# Designing a minibinder against a DUF397 domain-containing protein

The target was a DUF397 domain-containing protein from Pseudonocardiaceae, and the sequence used may be just one domain of it.

Target sequence: MSTPKRRAGWRKSTYSDQGNGCVEVDFTSDGVEIRHSKIPDSPVIRFTEAHWSLWLDEVINGDFTNSNGAVIVTTQPNAWTVHDPATAVTLVYDRSEWWSFERGVRDGEFDPKTAVTALS

The site combined strand residues (H36, A79, T81, H83 and A88 to V92) with loop residues, including K38 to D41, P43, T87 and D94. It offered hydrophobic side chains, accessible backbone and a few charges.

The 78-residue starting binder: QSLLLAGLSPAERARRREAEANLRRQMKSMRRYARENPEDIEQPGSTVAIYFNTYYDIYQDYQPGITRDEFARLFRAQ

Predicted starting complex, target first:
Amino acid sequence: MSTPKRRAGWRKSTYSDQGNGCVEVDFTSDGVEIRHSKIPDSPVIRFTEAHWSLWLDEVINGDFTNSNGAVIVTTQPNAWTVHDPATAVTLVYDRSEWWSFERGVRDGEFDPKTAVTALS
Amino acid sequence: QSLLLAGLSPAERARRREAEANLRRQMKSMRRYARENPEDIEQPGSTVAIYFNTYYDIYQDYQPGITRDEFARLFRAQ
């Protein structure tokens, strides 16, 4: 008997400004999902836990080798484009949205082991 | 167009069709965003403009040679 996918719940970096868009992250029983908080019916990019960990290393380094297995990030001065080539799902974040996410990543806010506290 | 599909397995062709459909759904979401945030479209570098240009660039992989005018019509039709 299959069980429904469990979700910890969409969360955002503690560095995110309340009035702006942001990266939202949800930890599920199958892996990790991201979306854009300000886009209606935002498309969702999905990562396995292993791909997520590799991608977070790229986020912290800021030098996107795009060898994480899931997404291609391209950067411009005020745009971080996160593209899933398998599905063509594409999310674009501005500098403040990205910086808040990156800061949260550096603090471990999006590590799978620490992700469940926001729902409790 | 057909040359882009040459040599692809049935599963690969299906994934490519679904990816194109995802792009169209994303255009629809962005059109809704634009309706709900009309002041955003009045500025250079707006969210709508950034996403439009991004989707246009990506859509070249699915319909090579589509012009910006043709894409704008496609975008508005979603």

The binder's first helix ran from target T87 to the K38–P43 loop, while its second lay against target K38, H83, T90 and V92. All structures and binding outcomes here were computed, not measured. Every mutation was in the binder, and each variant was built on and compared with the best design so far.

## S29Y and Y33H

In the first helix, binder S29 hydrogen-bonded to the backbone of target P40 and D41, and Y33 packed against target K38, I39 and P40. The variant ranked far lower, and no reliable binding pose emerged. Crowding at 29 or reduced packing at 33 could have been responsible.

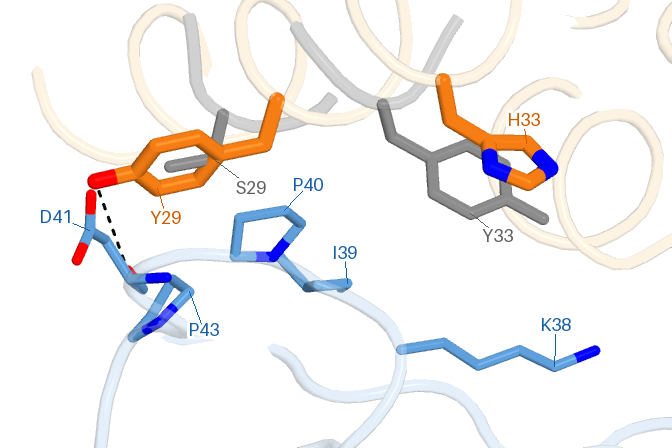
S29Y and Y33H beside target K38 to D41 and P43, with old side chains in gray, new ones in orange and target residues in blue. Throughout, dashed lines are the polar contacts of just the one model drawn; a bond that most other predictions lack is treated as absent in the text.

## Q26I and T54S

Binder Q26 lay against target P43 and V89 and hydrogen-bonded to the A88 and T90 backbone, while T54 only grazed target T81, T90 and V92. The pair was predicted to impair binding severely, leaving the binder's placement uncertain. Isoleucine cannot reproduce glutamine's side-chain hydrogen bonds, a plausible cause, though T54S may have contributed.

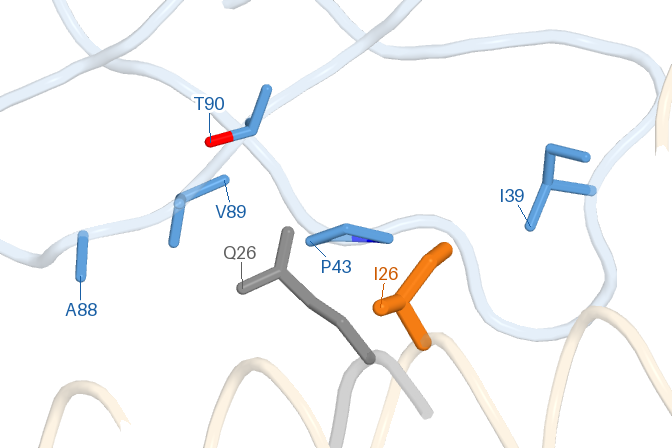
Q26I near target I39, P43, A88, V89 and T90.

## N22H and E36W

Binder N22 hydrogen-bonded to the target's T87 backbone and touched V89; E36 just reached target P40. This variant ranked much lower and could not be placed with confidence. Either new ring might have fitted poorly where a more flexible polar side chain had been.

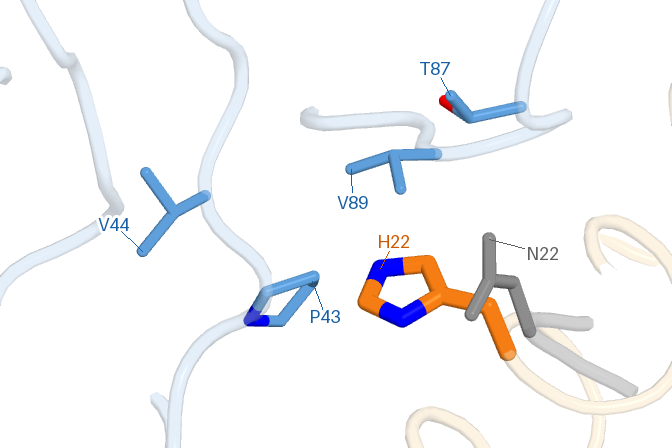
N22H, overlaid on the earlier design's pose, with target P43, V44, T87 and V89.

## S29E and Y51F

Binder S29 bonded to the target's P40–D41 backbone. Y51, in the second helix, packed against target V92 and hydrogen-bonded to its backbone. Predicted binding fell sharply, with no dependable pose. Glutamate may have been repelled by target D41, and phenylalanine lacked tyrosine's hydrogen-bonding hydroxyl, but the two effects could not be separated.

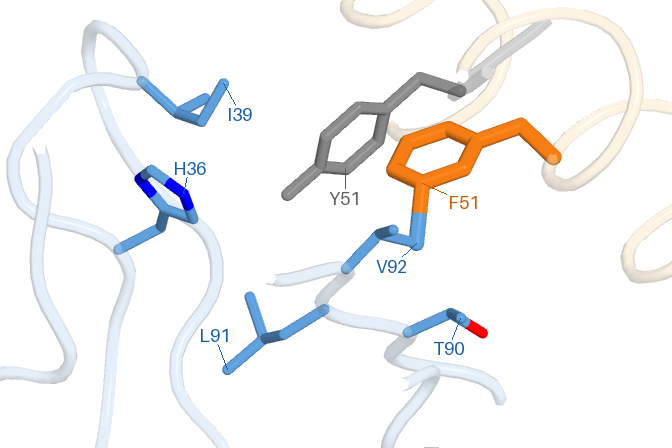
Y51F among target H36, I39, T90, L91 and V92.

## R32G and Y33A

Binder R32 formed a salt bridge with target D41 and rested on P40, while Y33 covered target K38 to P40. The double mutant ranked far lower and had no convincing pose. Trimming both side chains probably left the target loop little to pack against, and glycine also tends to destabilize helices.

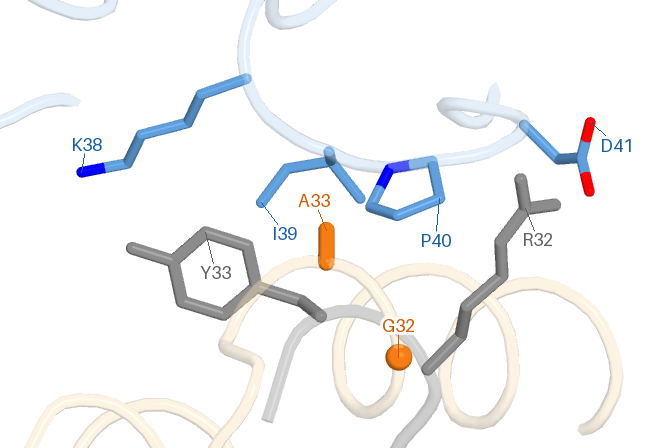
R32G and Y33A, overlaid on the earlier design's pose, with target K38 to D41.

## R32F

Here binder R32, with its contacts to target P40 and D41, was mutated alone. The change was predicted to impair binding greatly, and the pose was again unresolved. A rigid, nonpolar ring probably suited the exposed, acidic surroundings of target D41 less well than a flexible, charged side chain.

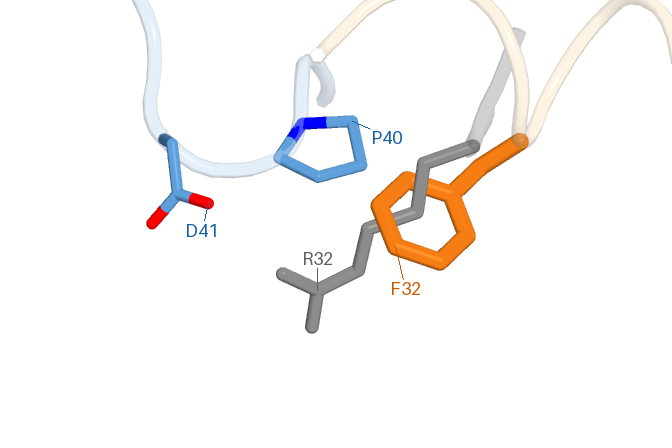
R32F, overlaid on the earlier design's pose, with target P40 and D41.

## I50L

Binder I50 packed against target V92 from the second helix. The leucine variant ranked higher and became the best design so far. L50 kept the V92 contact, and binder M30 now reached target I39. Leucine's different branching and greater preference for helices may have let the binder settle more closely.

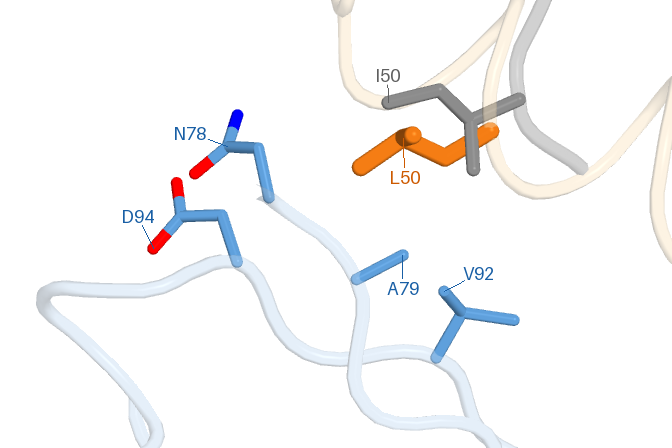
I50L with target N78, A79, V92 and D94.

## D40E and I58V

Binder D40 sat in a loop without a lasting target contact, and I58 lay against target H83 and T90. Together the mutations were predicted to improve binding, and both were carried forward. E40 brushed target K38, while V58 kept only H83.

Elsewhere, binder Y33 gained a hydrogen bond to target K38, L50 reached target D94 and T54 packed on target T81, although N22 left target V89. A longer acid near the lysine or a smaller residue at 58 may have allowed this adjustment.

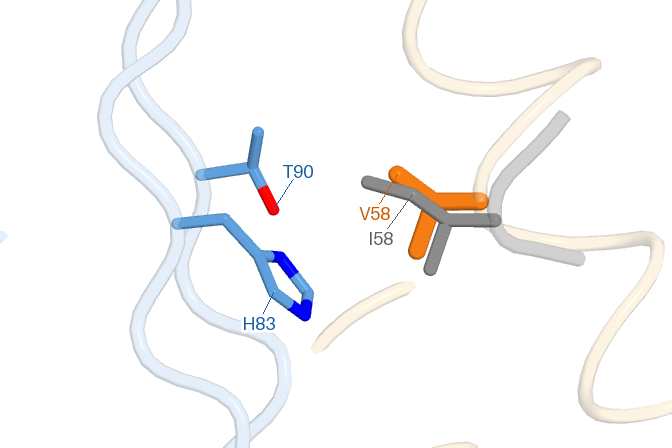
I58V beside target H83 and T90.

## L4A and Y55F

Binder L4 had no persistent target contact, and Y55 lightly touched target P43 and T90. The variant ranked lower. A4 remained out of contact and F55 skimmed only T90, while binder Y51 gained packing on target I39 and T54 a hydrogen bond to target T81. These contacts did not readily explain the decline, which could have come from either mutation.

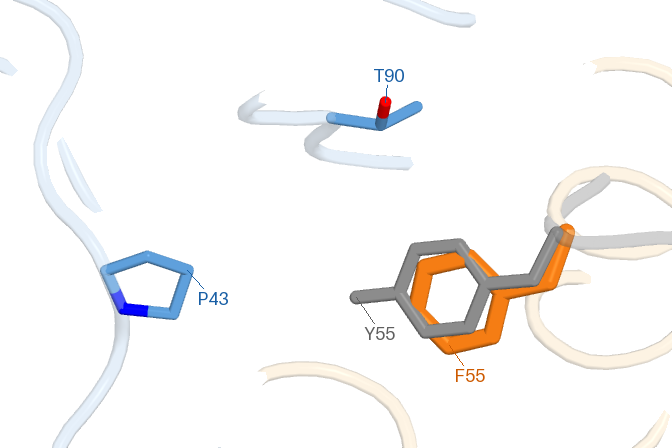
Y55F near target P43 and T90.

## E36S

Binder E36 made only glancing contact with target P40. Serine left the ranking essentially unchanged and was not kept. S36 made no steady contact, suggesting that the glutamate's touch had contributed little.

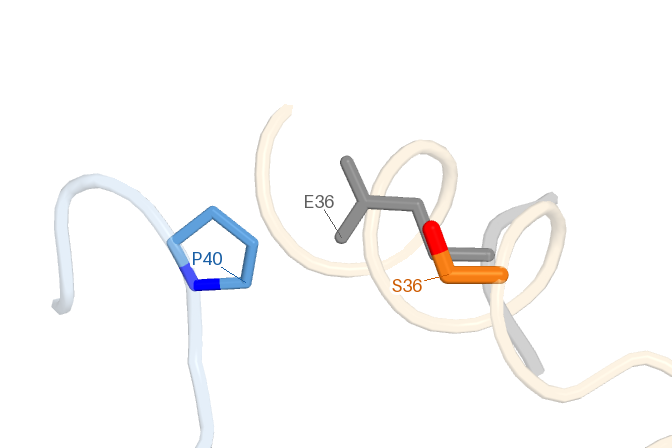
E36S near target P40.

## R17L

Binder R17, in the first helix, had no regular contact with the target. Predicted binding stayed about the same, and arginine was retained. L17 also made no contact, so the position probably lay too far from the interface to matter.

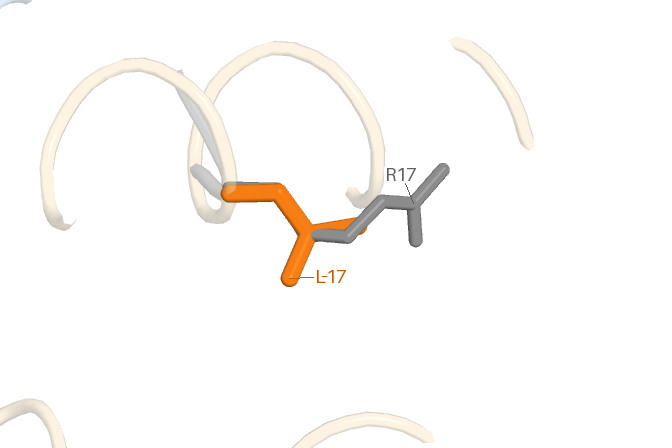
R17L, with no target residue close enough to be drawn.

## S29I and P44E

By this point binder S29 hydrogen-bonded only to the backbone of target D41, and P44 sat in a loop without steady contacts. This variant ranked higher and became the best design so far. I29 packed against target P43, while E44 made no lasting contact.

Binder Y51 gained target I39, and Y55 now packed on target T90 and hydrogen-bonded to its backbone, though binder R32 and Y33 both left target P40. Hydrophobic packing at 29 may have reseated the helices, but P44E could also have helped by altering the binder's loop.

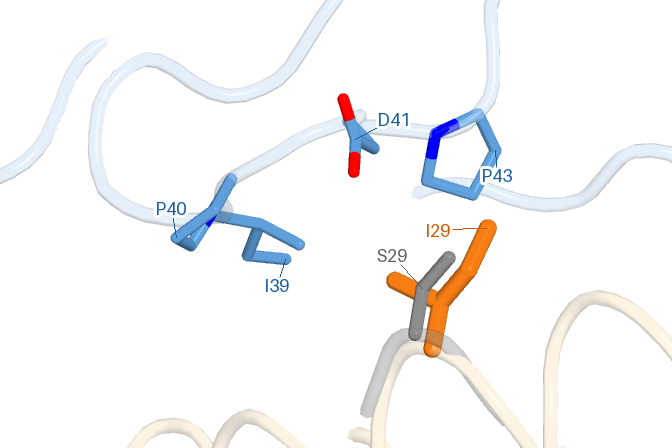
S29I with target I39, P40, D41 and P43.

## I29Y

Binder I29 rested against target P43. Tyrosine was predicted to impair binding substantially. Y29 lay against target D41 instead, and binder Y55 lost both its packing and its hydrogen bond at target T90. The ring was probably too large for a space that had accepted serine and isoleucine.

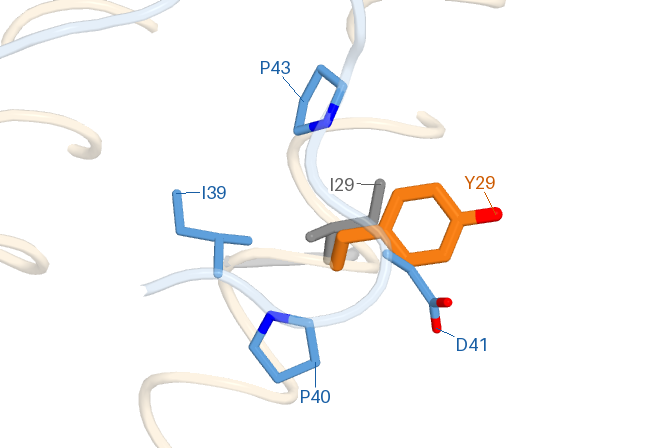
I29Y with target I39, P40, D41 and P43.

## Y51E

Binder Y51 now packed among target H36, I39, L91 and V92, and hydrogen-bonded to the V92 backbone. With glutamate there, the design ranked far lower. E51 retained only packing on V92, and binder Y33 lost its hydrogen bond to target K38. A smaller, charged side chain was probably a poor filler for this largely hydrophobic patch.

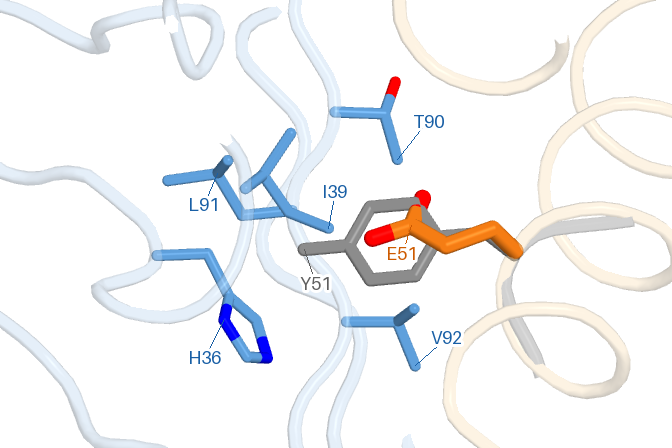
Y51E among target H36, I39, T90, L91 and V92.

## L23E

Binder L23 by now only grazed target A88. Its replacement brought a large drop in predicted binding. E23 actually packed against A88, but the bond between binder Y33 and target K38 disappeared. The contacts explained this only partly; a charge beside the nonpolar alanine, or disturbed packing within the binder, may have been costly.

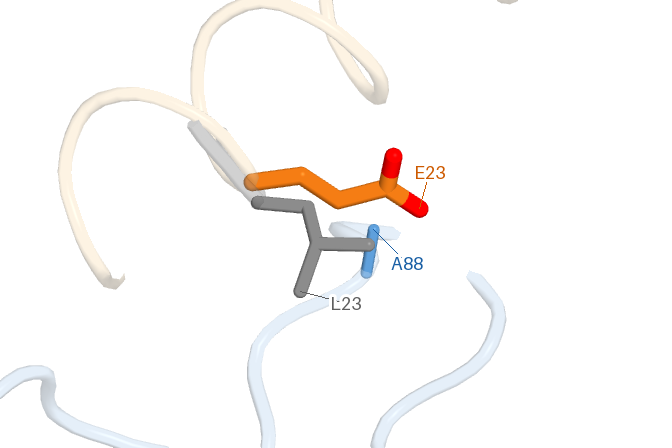
L23E beside target A88.

## E40I and Y51F

Binder E40 by now formed a salt bridge with target K38, and Y51 held target H36, I39, L91 and the side chain and backbone of V92. The variant ranked much lower. I40 had no stable contact, and F51 lost I39 and the backbone hydrogen bond.

Binder R32 also lost its salt bridge to target D41, and Y33 left target K38 while gaining P40. Removing the acid, the hydroxyl or both probably loosened the hold on this loop.

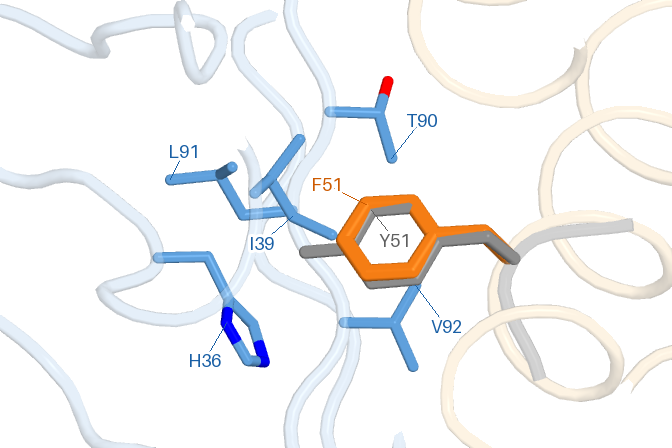
Y51F among target H36, I39, T90, L91 and V92.

## R32K and E36D

Binder R32 was paired with target D41, and E36 skimmed target P40. The variant ranked about level with the best design so far and was not adopted. Neither K32 nor D36 made a steady contact. The salt bridge thus appeared dispensable in this design, suggesting that R32F had suffered from more than its loss.

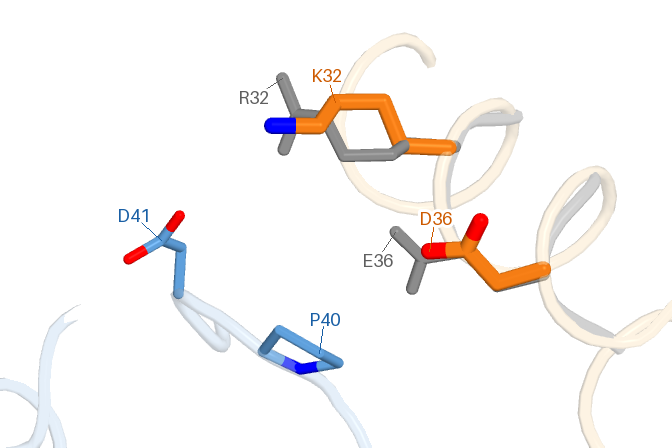
R32K and E36D near target P40 and D41.

## Y33F and Y55W

Binder Y33 hydrogen-bonded to target K38 and packed on K38 and I39, while Y55 packed on target T90 and bonded to its backbone. The mutations were predicted to impair binding heavily. F33 touched K38 and P40, W55 scarcely reached T90, and binder T54 gained a hydrogen bond to target T81. Both tyrosines' hydrogen bonds were gone, a likely cause, though their separate costs were unknown.

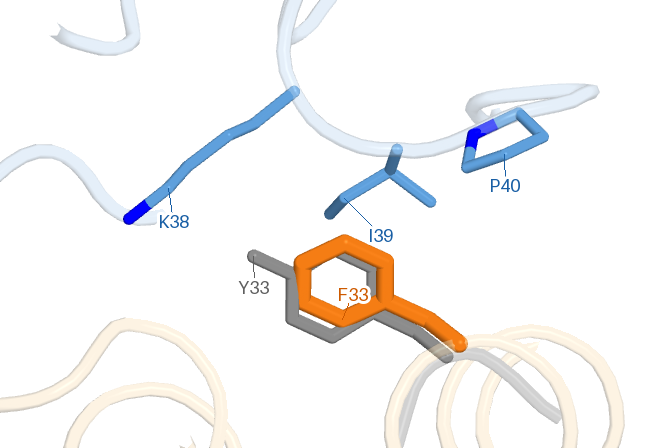
Y33F with target K38, I39 and P40.

## I29L and T54L

Binder I29 sat against target P43, and T54 against target T81 and V92. This combination ranked far lower. L29 added contact with target D41 and L54 with target T90, but binder Y55 lost its hold on T90. Either leucine may have displaced it, so the extra packing apparently came at the expense of a better interaction.

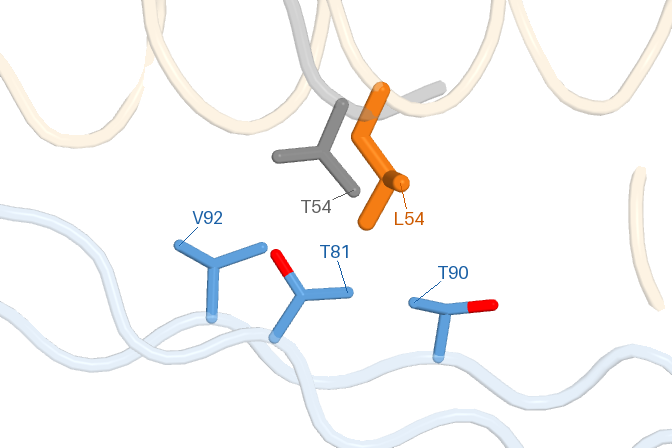
T54L with target T81, T90 and V92.

## The final design

The best design overall carried S29I, D40E, P44E, I50L and I58V. It ranked far higher than the start, with a confidently predicted interface.

Final sequence: QSLLLAGLSPAERARRREAEANLRRQMKIMRRYARENPEEIEQEGSTVALYFNTYYDVYQDYQPGITRDEFARLFRAQ

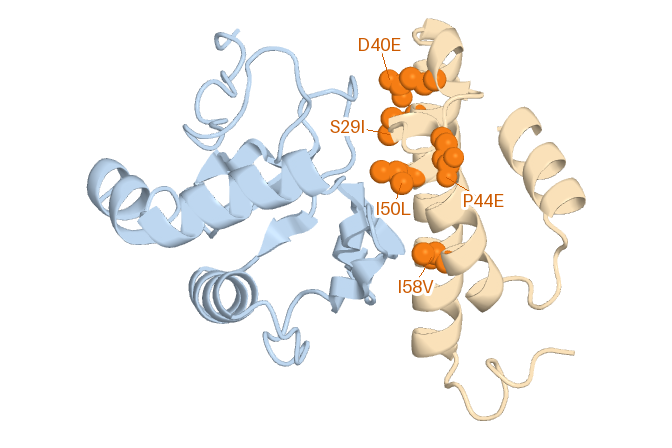
The final complex, with the target in pale blue, the binder in pale orange and side chains that differ from the start as orange spheres.

## What the target wants from a binder

The predictions favored side chains that combined packing with hydrogen bonds. Binder Y51 was the clearest case, filling the patch at target H36, I39, L91 and V92 while bonding to the V92 backbone. Binder N22, Q26 and Y55 bonded to the target backbone between T87 and T90, and Y33, E40 and T47 held target K38. The evidence for N22, Q26, Y33, E40 and Y55 came from paired mutations, and T47 was never varied.

Around these, the predictions favored modest side chains: leucine at binder 50 against target V92, isoleucine at 29 against target P43, valine at 58 against target H83, and threonine at 54. Only L50's benefit was isolated. Position 32 accepted arginine or lysine, while 17 and 36 tolerated some change.

The predictions disfavored aromatic rings at binder 29 or 32 and glutamate at 23 or 51. Every variant that replaced Y33, Y51 or Y55 ranked lower, and added contact did not guarantee better predicted binding.